# Tuning an antibody against an HxlR-family regulator

How does an antibody grip a surface where charged and greasy side chains sit side by side? Covering nonpolar atoms is usually favorable, but covering a charge strips away water that a partner must replace. Our target, a bacterial transcriptional regulator of the HxlR family, poses this problem on a largely helical face.

Target sequence: MPTKEVCCPVEVTLKIIGGRWKVLIIHHLLNGTMRFNELQRSLTGITHRTLSRQLREMEMHQLIVRNNFNEIPPRVEYSLSPLGHSLKTILLSMDEWGRKYSAVAK

Starting antibody variable domains: VH: QVQLVQSGAEVKKPGASVKVSCKASGYTFTDYAMHWVRQAPGQGLEWMGYIATEIGLTKYNEKFKGKATMTSDTSASTAYMELSSLRSDDTAVYYCARALKDDLSFDYWGQGTTVTVSS VL: DIVMTQSPSTLSASVGDRVTITCKASQSIDDDLAWYQQKPGKAPKLLISDANELESGVPSRFSGSGSGTEFTLTISSLQPDDFATYFCQQTEEVLTTFGQGTKLEIK

This is the structural model for those sequences.
């Protein structure tokens, strides 16, 4: 059987972590567990609704773990899953490239 | 128009397995997750899990882990759920239902597949 | 798991009545709640998402309200087509759960 065109593995990565917010969320969570409001404050310009949708999609892709402690007041925390942590080297490389490009573009 | 068409009713003996299909049309199959919901006779609705159709990632309600196996064939726009080691209390109507990947409200449902398990 | 409790379990009403169905969550779910209508032998039909957002094609006599732990579905003037079982669903967590249902019967 002739082989059909195989999807580029980078395309899989883009489908999972693509867009403006997911990479930034992972970047912050590399430093540890954060509450919803902490994440929102660290992501300038994100609305509550947008952050909620991003986190839900990331949870459905198993990149993050949502812990609801069912307390009063409510306590919900987010951390990276093992799969989410495996992206660390990729994110650090993106960060390094972005610093170098920003210096050149000026 | 969005449509989810499920395979027909099944009658099985205890210990057998069954595979239910859900063929999607009228939308881009990989833009939505496919969820499975069961309804035992005279009972309410119980979420079983989903498949992220784009990459084949699954999440199961712990109650059905080991009982249900969800797969999809993106080239056929079809999701599948296999139930193994059937017991009489697996008798139910099984629905497929779609949701956006960032959403859990189910805007379109299959017609349901009745699975009857009796000796 | 978030437990969703509906009341009443059965409601008898006449055409033209205003009816209210209540759904309580065991913990706050913000406004992440959906309502479904199910007729015998049919799949559920989504009526309302996000507590109060009416789905396209759903008659305006249906409305939803509430936030946090307590939610209501209201039908302002009951029509013959509205006799069915109604379910609420929390959409706050991936492990989504449904209320046990409210059967709306003709009096």

All structures here are computed, and every verdict on binding is a prediction from the modelled interface, not a measurement. Numbering runs sequentially along each chain, and the CDRs are the antibody's binding loops. Each step starts from the best design so far, called the reference, and is compared with it.

## Step 1: light-chain Val94Ile

Problem: What does one extra carbon do in CDR-L3?

Solution: It brings a predicted gain, and the swap joins the reference. Valine touches target Glu59, while isoleucine also reaches Met60. The added nonpolar contact seems to outweigh a lost salt bridge between light-chain Glu93 and target Arg66.

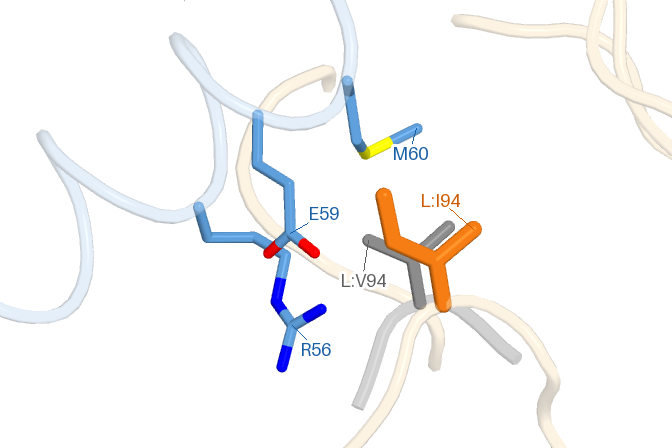
Light-chain Val94Ile, old side chain gray and new orange, with target Arg56, Glu59 and Met60 in blue. In every panel, a dashed line is a polar contact in that particular model; the text follows the consensus of the predictions, so the two can differ.

## Step 2: heavy-chain Tyr50Lys

Problem: Can a flexible cation replace an aromatic ring in CDR-H2?

Solution: The predicted loss is large. Tyrosine lies against target Met60 and hydrogen-bonds to its backbone. Lysine probably cannot do both, though the variant yields no reliable pose to inspect.

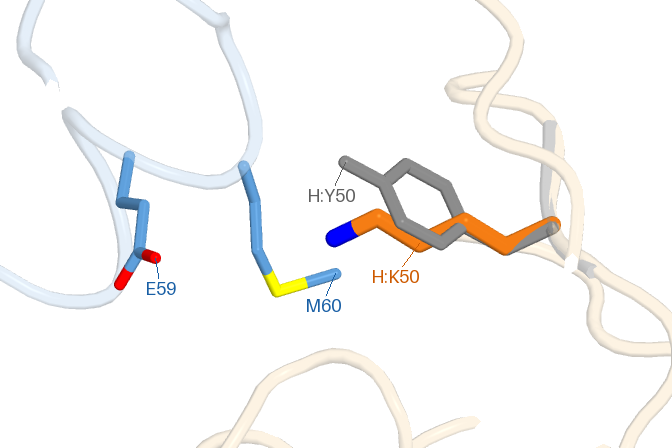
Heavy-chain Tyr50Lys, laid onto the reference pose, with target Glu59 and Met60.

## Step 3: heavy-chain Asp102Tyr

Problem: What happens when a CDR-H3 acid becomes aromatic?

Solution: The prediction is about level, so the reference stays. Aspartate forms a salt bridge with target Arg53 but sits near the like-charged Glu57. Tyrosine rests against target Arg53 and Arg56, perhaps trading charge pairing evenly for packing.

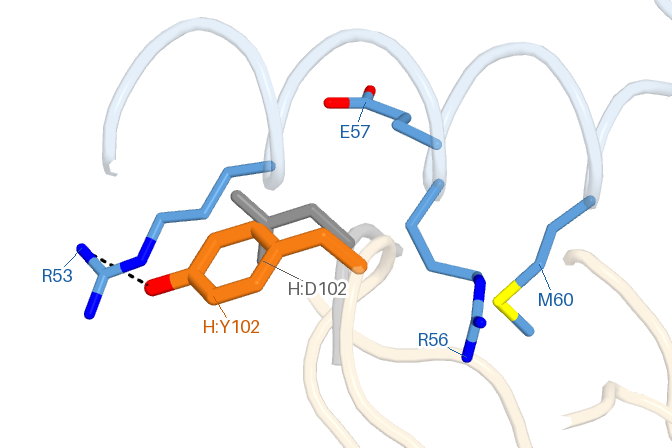
Heavy-chain Asp102Tyr with target Arg53, Arg56, Glu57 and Met60.

## Step 4: heavy-chain Tyr50Phe/Asp102Glu

Problem: How do two conservative swaps, in CDR-H2 and CDR-H3, fare together?

Solution: They come out far behind in the prediction, with no trustworthy pose. Phenylalanine lacks the hydroxyl that can bond to target Met60's backbone, a plausible cause, but the longer acid may share the blame.

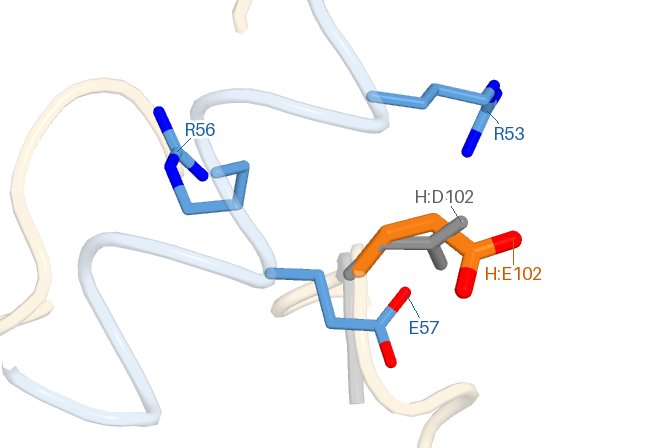
Heavy-chain Asp102Glu with target Arg53, Arg56 and Glu57.

## Step 5: light-chain Glu93Phe

Problem: Does this CDR-L3 position prefer a ring or an acid?

Solution: The ring is predicted to bind worse. Glutamate only grazes target Arg56, Arg66 and Asn68, whereas phenylalanine settles against Asn68. That contact may be poor compensation for removing a negative charge near two arginines.

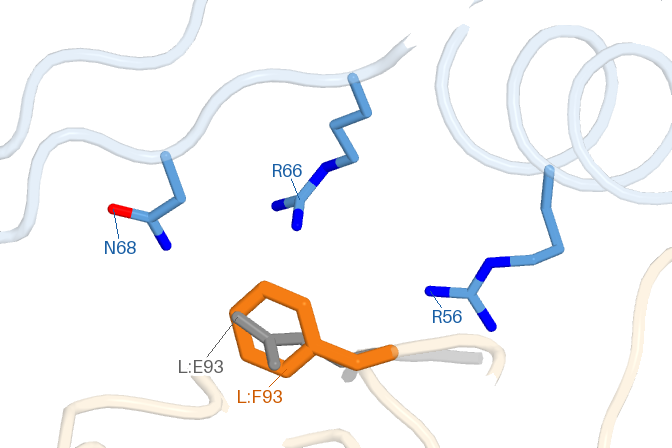
Light-chain Glu93Phe with target Arg56, Arg66 and Asn68.

## Step 6: heavy-chain Asp102Thr

Problem: What about a small, neutral, branched residue in CDR-H3?

Solution: The modelled interface deteriorates. Threonine still touches target Arg53 but forms no salt bridge, and heavy-chain Glu54 loses its hydrogen bond and packing with target His61. Since tyrosine gives up the same bridge at no net cost, charge alone is an unlikely explanation.

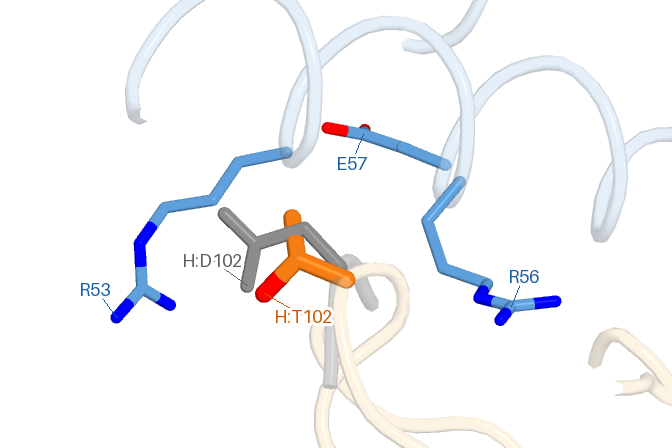
Heavy-chain Asp102Thr with target Arg53, Arg56 and Glu57.

## Step 7: heavy-chain Glu54Leu/Leu57Ile

Problem: Suppose CDR-H2 sheds a charge and reshapes a nonpolar side chain. What follows?

Solution: The modelled interface improves, and both swaps enter the reference. Heavy-chain position 54 gives up its hydrogen bond to target His61, keeps Lys15 and gains Ile16. Heavy-chain position 57 keeps target Gln62 but leaves His61. Leucine meeting the nonpolar Ile16 may explain the gain, but neither swap is tested alone.

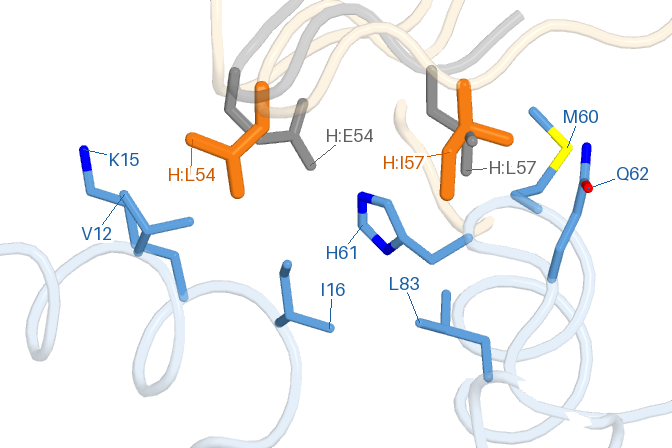
Heavy-chain Glu54Leu/Leu57Ile with target Val12, Lys15, Ile16, His61 and Gln62.

## Step 8: heavy-chain Asp102Gly

Problem: What if this CDR-H3 side chain disappears altogether?

Solution: The prediction hardly moves, and aspartate stays. In the current reference it touches target Arg53 without a salt bridge and lies near Glu57. Glycine scarcely reaches either, so lost packing and relieved repulsion may cancel.

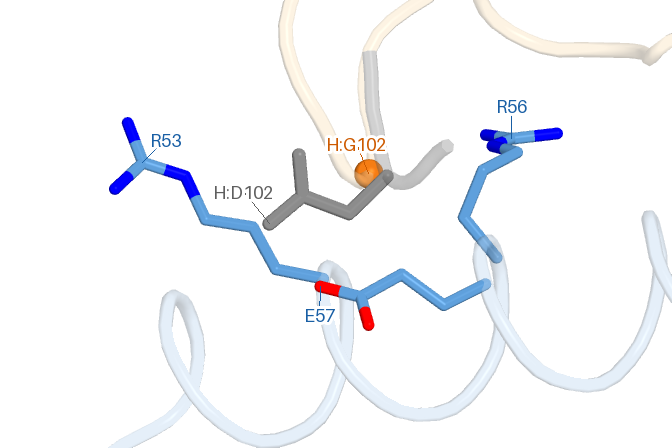
Heavy-chain Asp102Gly with target Arg53, Arg56 and Glu57.

## Step 9: heavy-chain Ala33Met

Problem: How does CDR-H1 take a longer side chain?

Solution: Methionine comes out ahead in the prediction and is carried forward. Alanine only brushes target Met60, while methionine packs against both Met60 and His61. Its flexible, nonpolar chain probably fills space that alanine leaves empty.

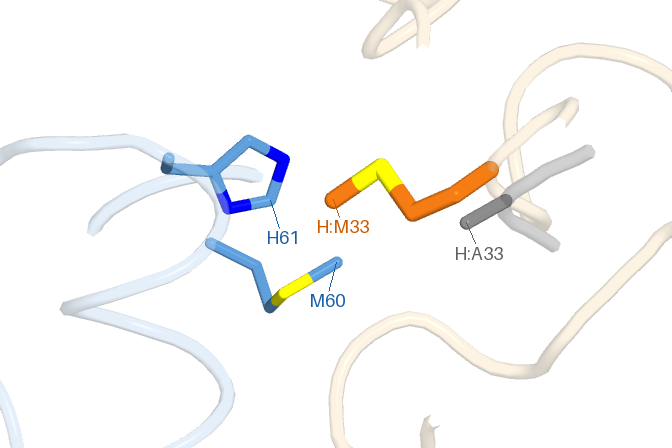
Heavy-chain Ala33Met with target Met60 and His61.

## Step 10: heavy-chain Leu100Ile

Problem: Does moving a methyl branch in CDR-H3 matter?

Solution: Yes, it gives a predicted loss. Neither residue touches the target consistently, so the contacts do not explain it. An effect on loop shape is possible.

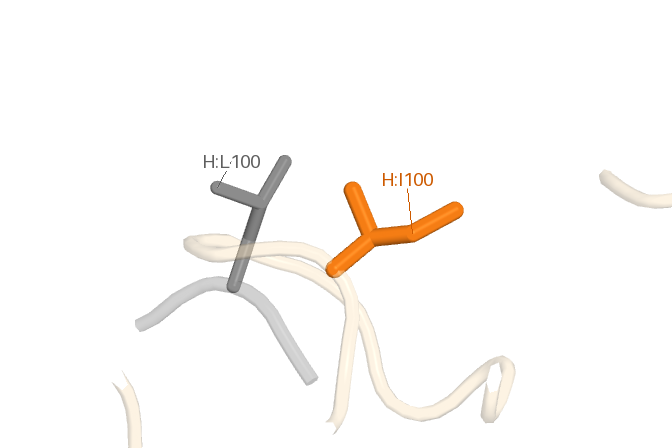
Heavy-chain Leu100Ile, with no target residue near enough to draw.

## Step 11: light-chain Glu92Tyr

Problem: How does tyrosine compare with glutamate here in CDR-L3?

Solution: They roughly tie in the prediction, leaving the reference unchanged. The backbone hydrogen bond to target Arg56 survives, and the salt bridge to Arg66 becomes a hydrogen bond plus packing. Light-chain Gln27 and Glu93 also gain hydrogen bonds to target Asn68. Together these apparently just replace the bridge.

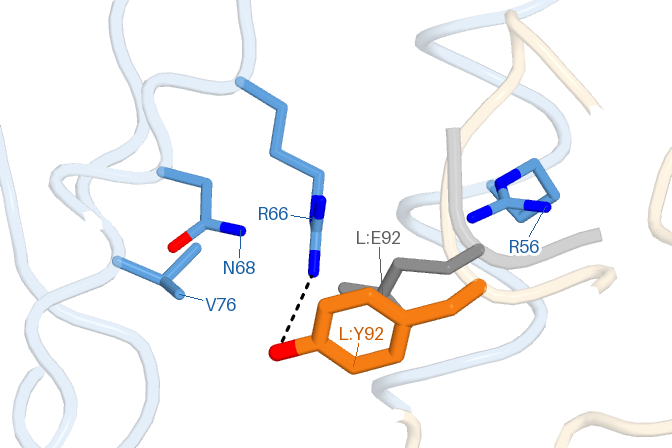
Light-chain Glu92Tyr with target Arg56, Arg66, Asn68 and Val76.

## Step 12: heavy-chain Met33Pro/Asp103Ile

Problem: What comes of pairing proline in CDR-H1 with isoleucine in CDR-H3?

Solution: The pair is predicted to bind worse. Proline keeps target Met60 but loses His61, which heavy-chain Lys101 also stops touching. Either residue at heavy-chain position 103 merely skims target Arg56. Thinner packing around His61 is a likely cause, though neither swap is isolated.

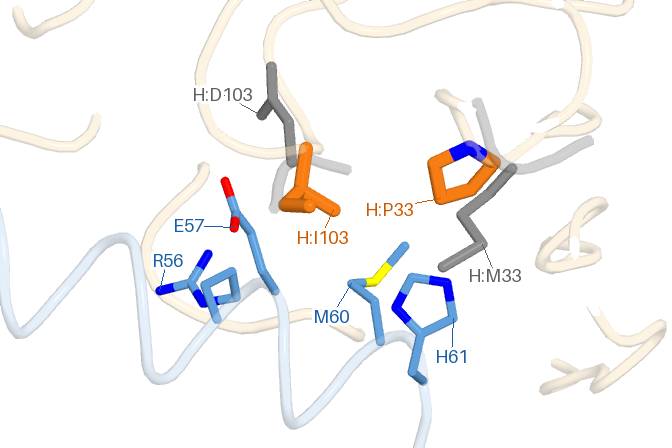
Heavy-chain Met33Pro/Asp103Ile with target Arg56, Glu57, Met60 and His61.

## Step 13: light-chain Ile94Asp

Problem: Would another acid suit CDR-L3?

Solution: Here the modelled interface deteriorates. Isoleucine's packing against target Glu59 and Met60 vanishes, and aspartate puts a negative charge beside Glu59. Lost contact and repulsion probably both contribute.

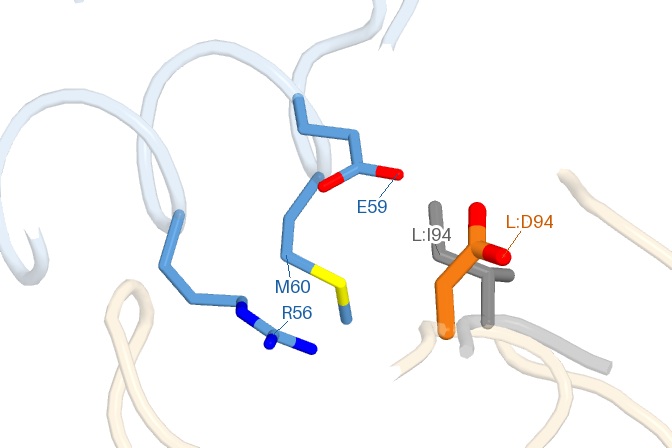
Light-chain Ile94Asp with target Arg56, Glu59 and Met60.

## Step 14: heavy-chain Ile57Arg

Problem: What does a long, positive side chain do at this CDR-H2 position?

Solution: It falls behind in the prediction. Arginine reaches target Leu83 but gives up isoleucine's contact with Gln62. A leucine offers its charge no partner, which may make this a poor exchange.

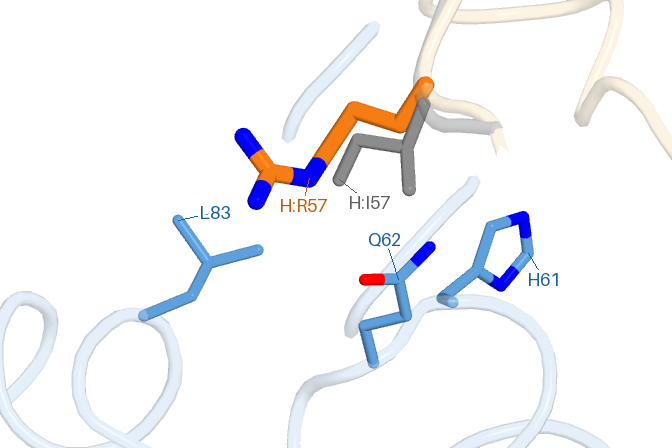
Heavy-chain Ile57Arg with target His61, Gln62 and Leu83.

## Step 15: heavy-chain Asp103Thr/light-chain Glu92Tyr

Problem: What if CDR-H3 and CDR-L3 each give up an acid?

Solution: Predicted binding is much the same, and neither swap is kept. Threonine, like aspartate, hardly meets target Arg56. Tyrosine retains the backbone bond to Arg56 and replaces the Arg66 salt bridge with packing. A new hydrogen bond from light-chain Glu93 to target Asn68 may help compensate.

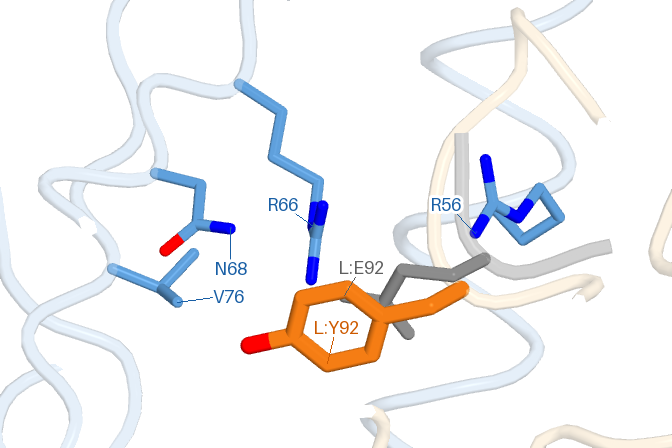
Light-chain Glu92Tyr with target Arg56, Arg66, Asn68 and Val76.

## Step 16: heavy-chain Asp103Thr

Problem: And what does that CDR-H3 swap do alone?

Solution: The prediction stays level, so the reference stands. Threonine only grazes target Arg53 and Arg56, suggesting a peripheral position. Light-chain Asp50 gains a salt bridge to target Arg53 without evident net benefit.

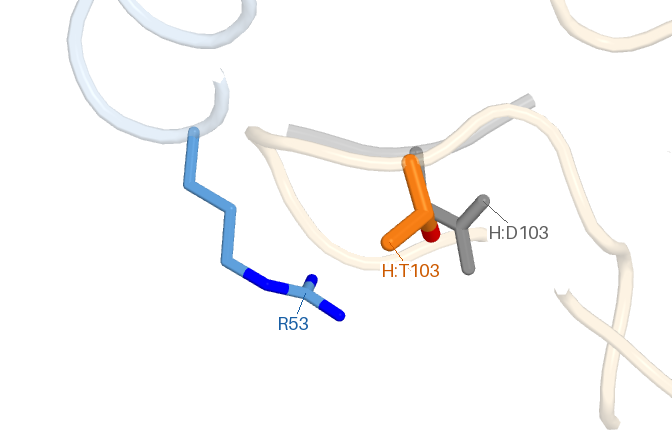
Heavy-chain Asp103Thr with target Arg53.

## Step 17: heavy-chain Ala52Val

Problem: What are two more carbons worth in CDR-H2?

Solution: They bring no clear predicted change, and alanine stays. Valine turns a glancing contact with target His61 into packing. The contacts do not show why this earns nothing.

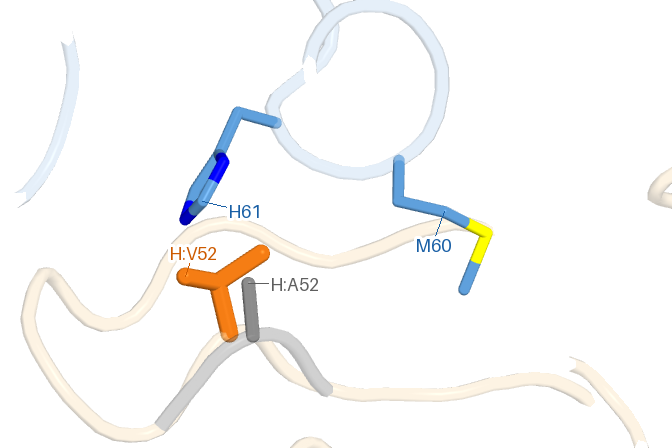
Heavy-chain Ala52Val with target Met60 and His61.

## What this target wants

The best design combines light-chain Val94Ile with heavy-chain Ala33Met/Glu54Leu/Leu57Ile. It is predicted to bind far better than the start, and its interface is modelled with confidence.

Final sequence: VH: QVQLVQSGAEVKKPGASVKVSCKASGYTFTDYMMHWVRQAPGQGLEWMGYIATLIGITKYNEKFKGKATMTSDTSASTAYMELSSLRSDDTAVYYCARALKDDLSFDYWGQGTTVTVSS VL: DIVMTQSPSTLSASVGDRVTITCKASQSIDDDLAWYQQKPGKAPKLLISDANELESGVPSRFSGSGSGTEFTLTISSLQPDDFATYFCQQTEEILTTFGQGTKLEIK

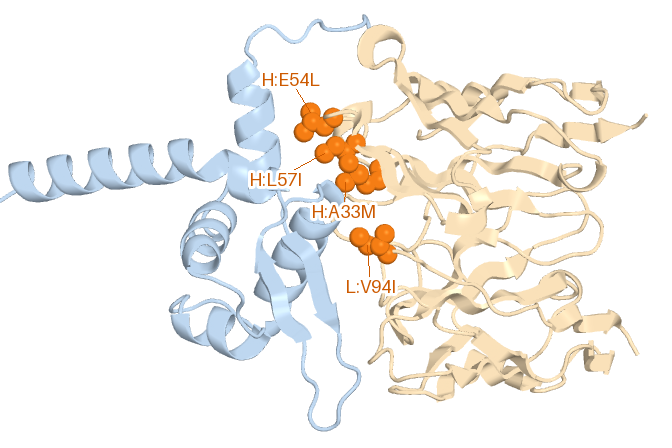
The final complex, target pale blue and antibody pale orange, with side chains that differ from the start as orange spheres.

The predictions favor nonpolar packing around target Met60 and His61. Heavy-chain Met33 covers both, while heavy-chain Leu104 and light-chain Ile94 meet Met60. Heavy-chain Tyr50 adds a ring and a hydrogen bond to Met60's backbone, and both variants lacking it fall far behind. Nearby, the favored design uses aliphatic side chains: heavy-chain Leu54 and Ile55 against target Ile16, and heavy-chain Ile57 against target Gln62.

Around this patch, the predictions favor keeping polar partners for the arginines. The backbones of light-chain Thr91 and Glu92 hold target Arg56, and either glutamate or tyrosine at light-chain position 92 serves target Arg66. Heavy-chain Asp102 pairs with target Arg53, though tyrosine and glycine do about as well where tried, unlike threonine.

The predictions argue against aspartate at light-chain position 94, phenylalanine at light-chain 93, arginine at heavy-chain 57 and isoleucine at heavy-chain 100. Above all, they favor preserving heavy-chain Tyr50 and the close packing around target Met60.